Q: A tryptophan sits on a helix in this site on the target, ribonuclease VapC from Actinomycetes. What are the starting sequences?

Target: MIATVLDTGPVVAALNANDRRHAECASLPVSLKGRRLLPSPVLTEVCWLLERWPEAEAPFLEQVARGTFELVRLTSADLNRMAELVRRYADFPFGSVDASVIAIAERFRVDRVATIDRRHFSVVRPSHVPALTLLP

Minibinder: MDEDEAVREILRLAREMRDADVEEIVEVFQRAKKLLKKIKRNGEDPEEIVREAFELLPEESDDDDDDKDALADTFMIYRLMAKMMN

The predicted pose of the binder on its target:
Amino acid sequence: MIATVLDTGPVVAALNANDRRHAECASLPVSLKGRRLLPSPVLTEVCWLLERWPEAEAPFLEQVARGTFELVRLTSADLNRMAELVRRYADFPFGSVDASVIAIAERFRVDRVATIDRRHFSVVRPSHVPALTLLP
Amino acid sequence: MDEDEAVREILRLAREMRDADVEEIVEVFQRAKKLLKKIKRNGEDPEEIVREAFELLPEESDDDDDDKDALADTFMIYRLMAKMMN
């Protein structure tokens, strides 16, 4: 399956022309091949960060509604796995939103993650592959 | 709105969010955010209200899928929203 799991950073950067990572992230909604998996915690965080910027939030929500960003709801198994990850990487720290990206990647057996937080995601050892491929 | 009413509203909206499809999820998400903001404006702690509502859910339910497993994703969303308000 061709898919990428999306973290918050690239999504916000793609939508905000003033973000220093905007140029790298702006084409992600279109250039990523296959499915673009958006964990529900990432949806929540993006919407919270953009709540005062309707010119960015509205297009994002339209992309979710259309399935351009495919909303992925968490299962209880995902939440248990996220708790394990948060405990294992407590010293970073590795937050629950980042943990949801990993849990979804593991459940869908996806090795590609879009993130600008390469330090956290390069150190994480997922259960399904030796290492994640981080984009951009 | 008092604490008991806030808990009931959180539970009611959680069931709507659990059942929401892709077309409905955006609207229900916005209503949840508005409800949590109202709870905070009334001087109550949104994180505490969300915790109380979750603890009222049964560990297992034979019927309407109103147990903690069925609403796990929804309450993760609520906890994140409440946390970001603080």

A: The binder meets that tryptophan, target W48, and its surroundings mainly through helices 2 and 4. All structures and outcomes here are computed, not measured.

Q: Is R18D/Q30G/K37D/M76L worth pursuing?

A: No, predicted binding is worse. Binder K37 loses its salt bridge to target E51, and L76 only grazes target P41, L74 and L79, where methionine nestled. Either could matter, but neither is isolated.

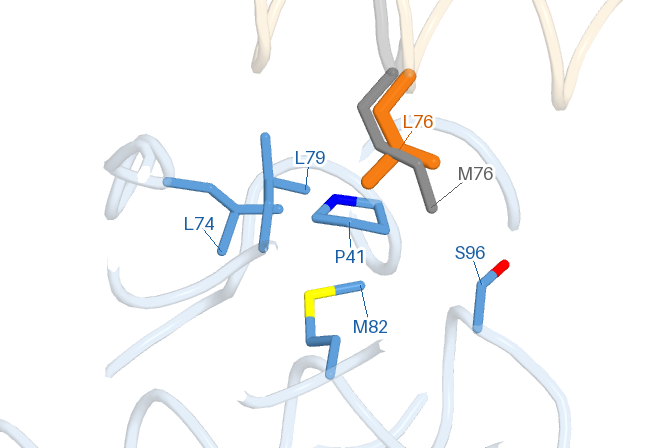
M76L near target P41, L74 and L79, with the old side chain gray, the new orange and the target blue. Each close-up shows one of several predicted models, with close polar atoms joined by dashes; the text follows the consensus of the predictions, so the two can differ.

Q: Does F29W improve binding?

A: No, it stays about the same in the prediction. The larger ring on helix 2 keeps target T44 and trades C47 for L43, so this patch seems to accept either aromatic. The starting design stays.

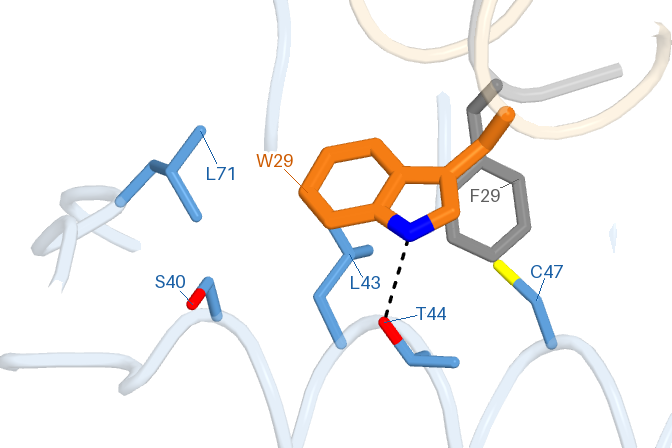
F29W beside target L43, T44 and C47.

Q: If I introduce R18Y/Q30R/A72E/I77E, does binding go down?

A: Yes, predicted binding drops sharply, with no reliable placement of the binder. I77 lay against target S40, and burying a charge there may be costly, though the other changes could contribute.

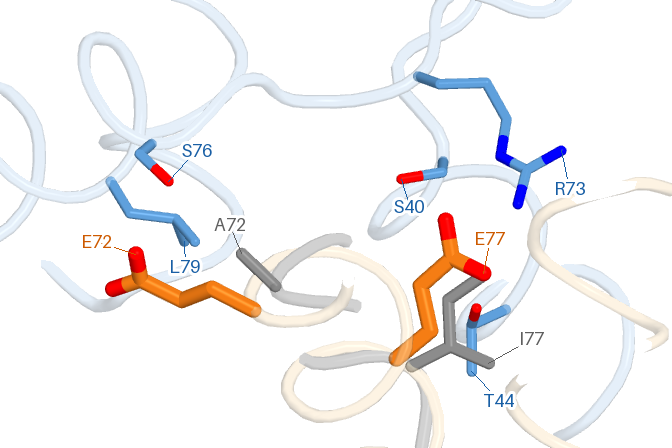
I77E and A72E overlaid on the earlier pose, near target S40, T44 and S76.

Q: Is M84A bad news?

A: Yes, modelled binding suffers badly, and the pose becomes uncertain. This helix 4 methionine covered target T44, E45 and W48, which alanine is probably too short to do.

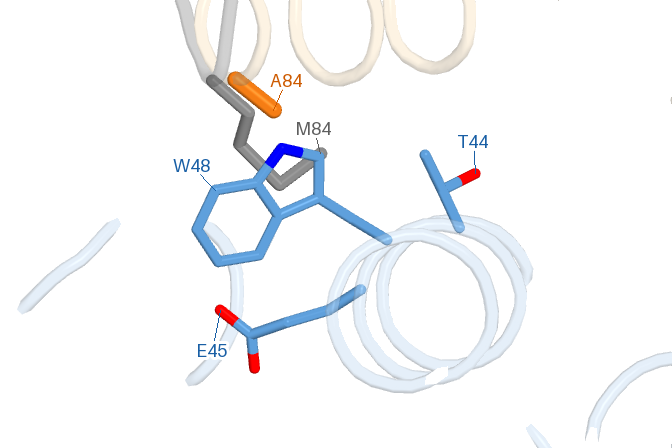
M84A opposite target T44, E45 and W48.

Q: Is M81R worth pursuing?

A: No, it is predicted to bind far worse, with no dependable pose. Binder M81 rested against target W48, and a charged arginine may fit poorly in that greasy spot.

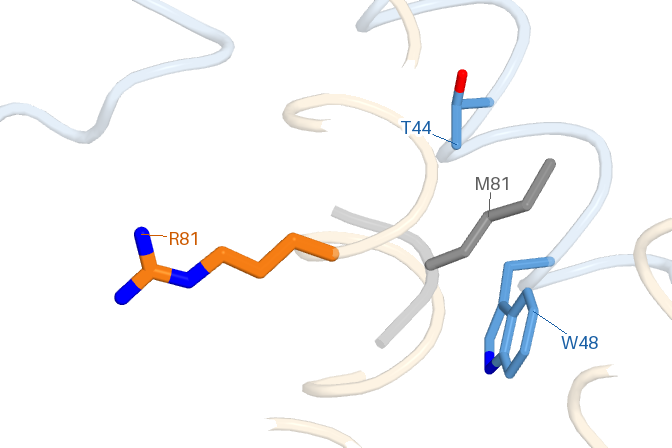
M81R overlaid on the earlier pose, near target T44 and W48.

Q: Does I77P help?

A: No, computed binding is far worse and the docking unresolved. Proline replaces the isoleucine touching target S40 and, lacking a backbone NH, probably disrupts helix 4.

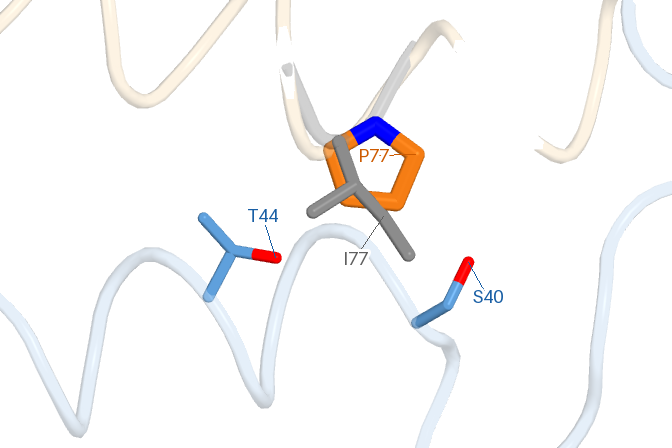
I77P overlaid on the earlier pose, near target S40 and T44.

Q: With V22T, does binding go down?

A: No, predicted binding goes up, making this the current lead. Threonine keeps valine's contact with target A65, and binder V26 gains target V64. A hydroxyl may suit the start of helix 2, though the contacts don't establish why.

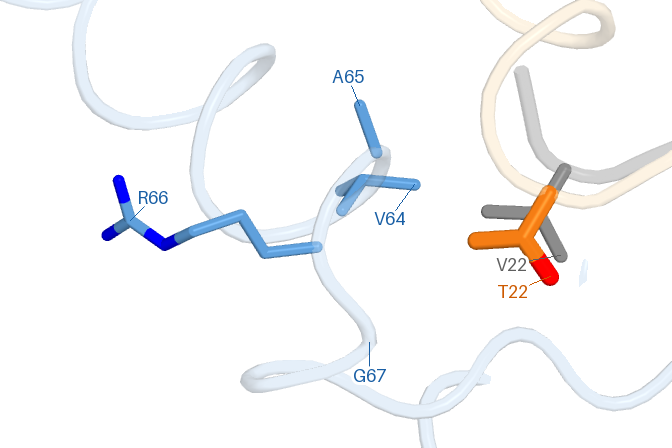
V22T beside target V64 and A65.

Q: Is I25Y/A72F bad news?

A: No, modelled binding rises greatly, and this becomes the current lead. Binder I25 touched target L71, whereas tyrosine also spans L43 and R73. On helix 4, F72 settles against target L79, which alanine only skimmed. Both add nonpolar contact, so this step cannot divide the credit.

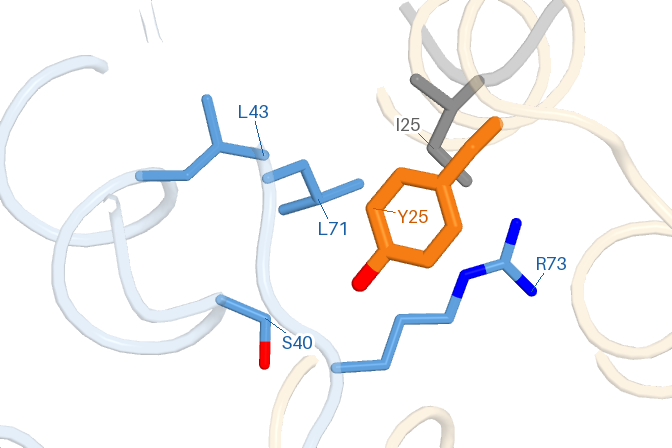
I25Y among target L43, L71 and R73.

Q: Is F29V/I77Q worth pursuing?

A: No, predicted binding is far worse, without a trustworthy pose. Valine removes the ring lying on target L43, T44 and C47, while glutamine puts a polar group against target S40 and P41. Either might be responsible.

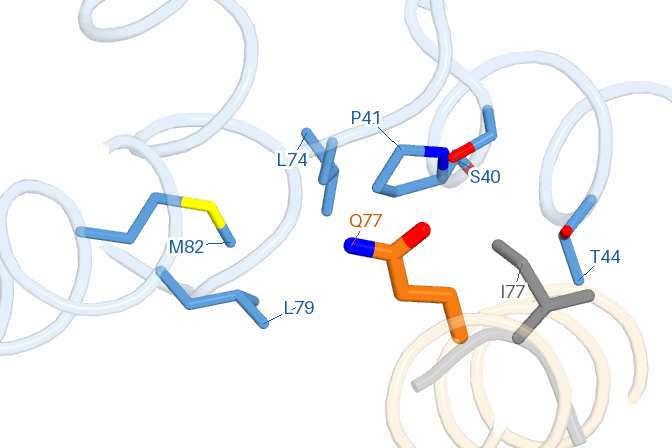
I77Q overlaid on the earlier pose, near target S40 and P41.

Q: Does E23D/D69I/D73E/M85F improve binding?

A: No, it is predicted to be far worse. Isoleucine cannot make binder D69's hydrogen bonds to target S76. The longer E73 keeps target S40 and pairs with R73, but loses the bond to L74's backbone. D23 loosens from target A65, while F85 still meets target W48. The lost hydrogen bonds are plausible culprits.

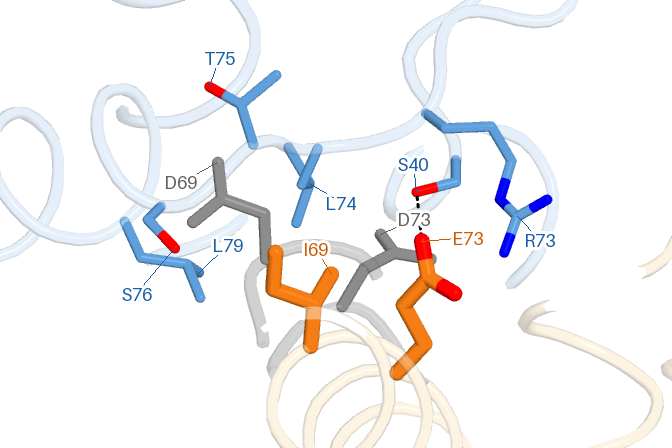
D69I and D73E near target S40, R73, L74 and S76, with the old binder overlaid on the new pose.

Q: If I introduce Y25F, does binding drop?

A: Yes, steeply in the prediction. The ring still touches target L43, L71 and R73, but hydrogen bonds vanish from binder D69 to target S76 and binder D73 to target S40. Only the hydroxyl is removed, so it may support that polar network indirectly.

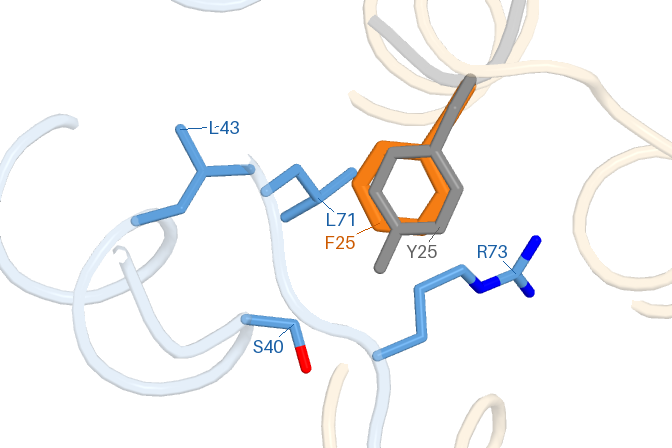
Y25F among target S40, L43, L71 and R73.

Q: Is K33R/F72A/M76A/M84L bad news?

A: No, computed binding rises, and this is now the current lead. Binder R33 keeps the salt bridge to target E57. A72 largely lets go of target L79, while A76 still touches it. L84 gives up target T44 but stays against W48 and adds a backbone hydrogen bond with it. No single change can claim the gain.

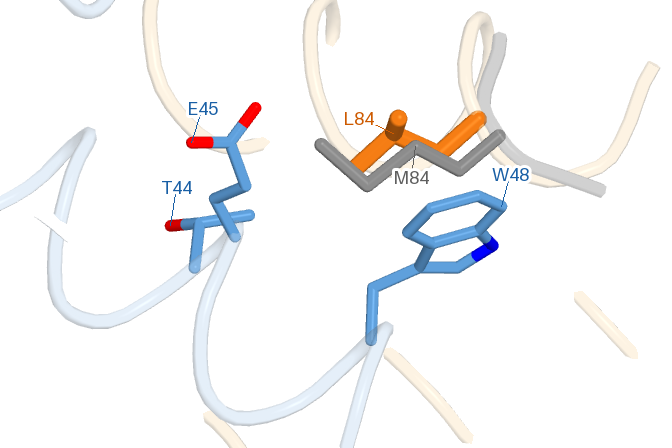
M84L beside target T44, E45 and W48.

Q: Is V26Q/F29L/R33D/A72K worth pursuing?

A: No, predicted binding is far worse, and no clear pose emerges. Glutamine brings polarity to target L61, V64 and A65, leucine removes the ring over target T44, and aspartate faces target E57 with like charge. Any of these could hurt.

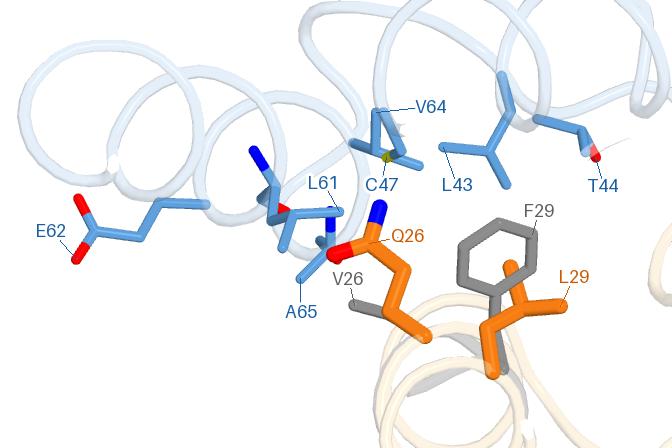
F29L and V26Q overlaid on the earlier pose, near target L43, T44, L61 and V64.

Q: Does A32G help?

A: No, modelled binding stays about the same. Neither residue at this helix 2 position has lasting contact with the target, and the current lead stands.

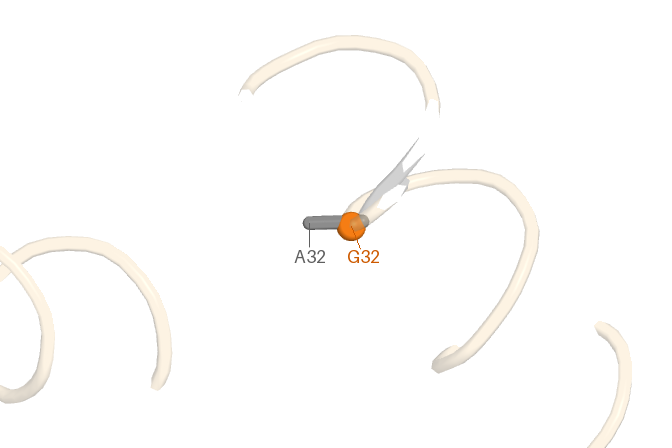
A32G, with no target residue close enough to show.

Q: With E9Q/D63Y, does binding go down?

A: No, it is predicted to hold steady. These positions, in binder helix 1 and a loop, stay clear of the target before and after. Neither change is kept.

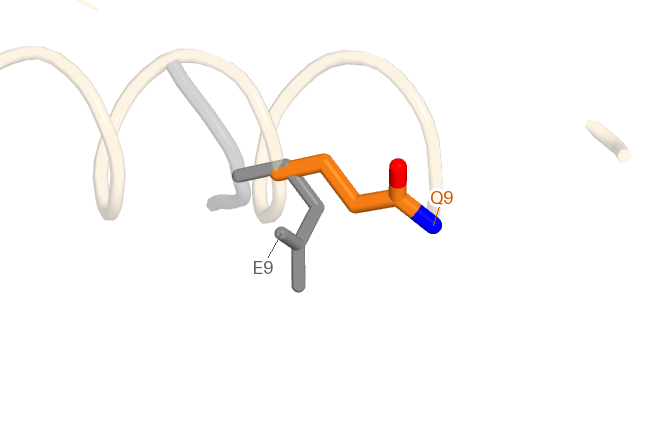
E9Q, with no target residue nearby.

Q: Is L35I/D67Q bad news?

A: No, the prediction is neutral. These helix 2 and loop positions don't engage the target, and small contact shifts elsewhere bring no net gain. The current lead stays.

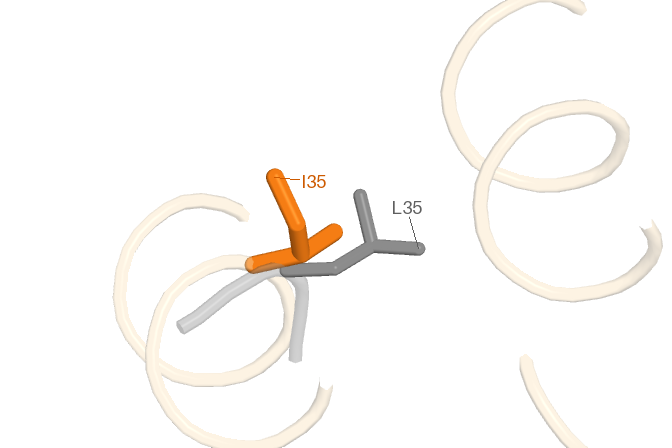
L35I, with no target residue in range.

Q: Is M85A worth pursuing?

A: Not for binding, which is predicted to be about unchanged. In the current lead, M85 near the binder's end has no stable target contact, and alanine only brushes target W48. It isn't kept.

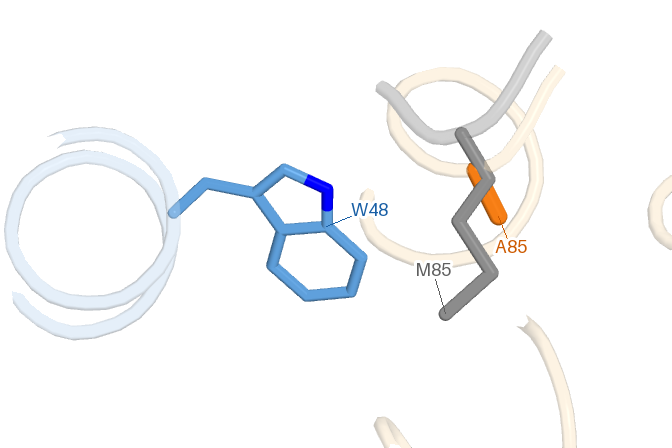
M85A near target W48.

Q: Does F29V alone improve binding?

A: No, predicted binding is far worse, with no convincing pose. Valine probably cannot fill the space over target L43, T44 and C47. This change is damaging even without I77Q.

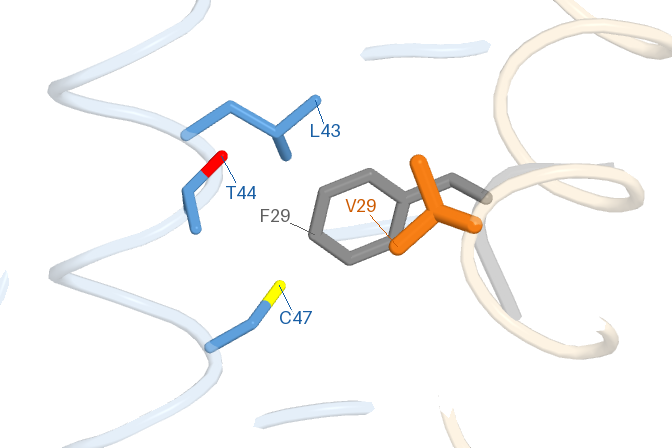
F29V overlaid on the earlier pose, near target L43, T44 and C47.

Q: Which design comes out best?

A: The one carrying V22T/I25Y/K33R/M76A/M84L, predicted to bind far better than the start.

Its sequence: MDEDEAVREILRLAREMRDADTEEYVEVFQRARKLLKKIKRNGEDPEEIVREAFELLPEESDDDDDDKDALADTFAIYRLMAKLMN

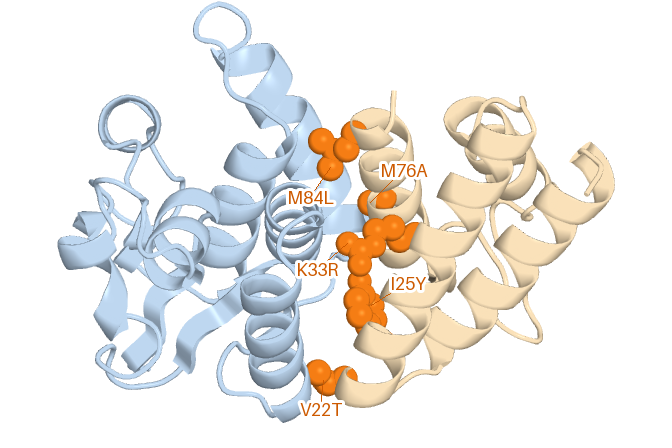
The final complex, target pale blue and binder pale orange, with side chains that differ from the start as orange spheres.

Q: What does this target want from a binder?

A: On binder helix 2, the predictions favor threonine at 22 by target A65, tyrosine with its hydroxyl at 25 across target L43, L71 and R73, and a large aromatic at 29 over target T44. The best design also keeps nonpolar V26 against target L61 and V64, and positive charges at 33 and 37 facing target E57 and E51.

In and just before helix 4, they favor keeping binder D69 and D73 for hydrogen bonds to target S76, S40 and L74, although those two change only together. Nonpolar I77 and L80 cover target P41, and methionine or leucine at 84 covers target W48. Binder positions 72 and 76 can be small.

They disfavor phenylalanine at binder position 25, valine at 29, proline at 77, arginine at 81 and alanine at 84. Charged or polar residues at 77 are also suspect, though they appear only alongside other changes.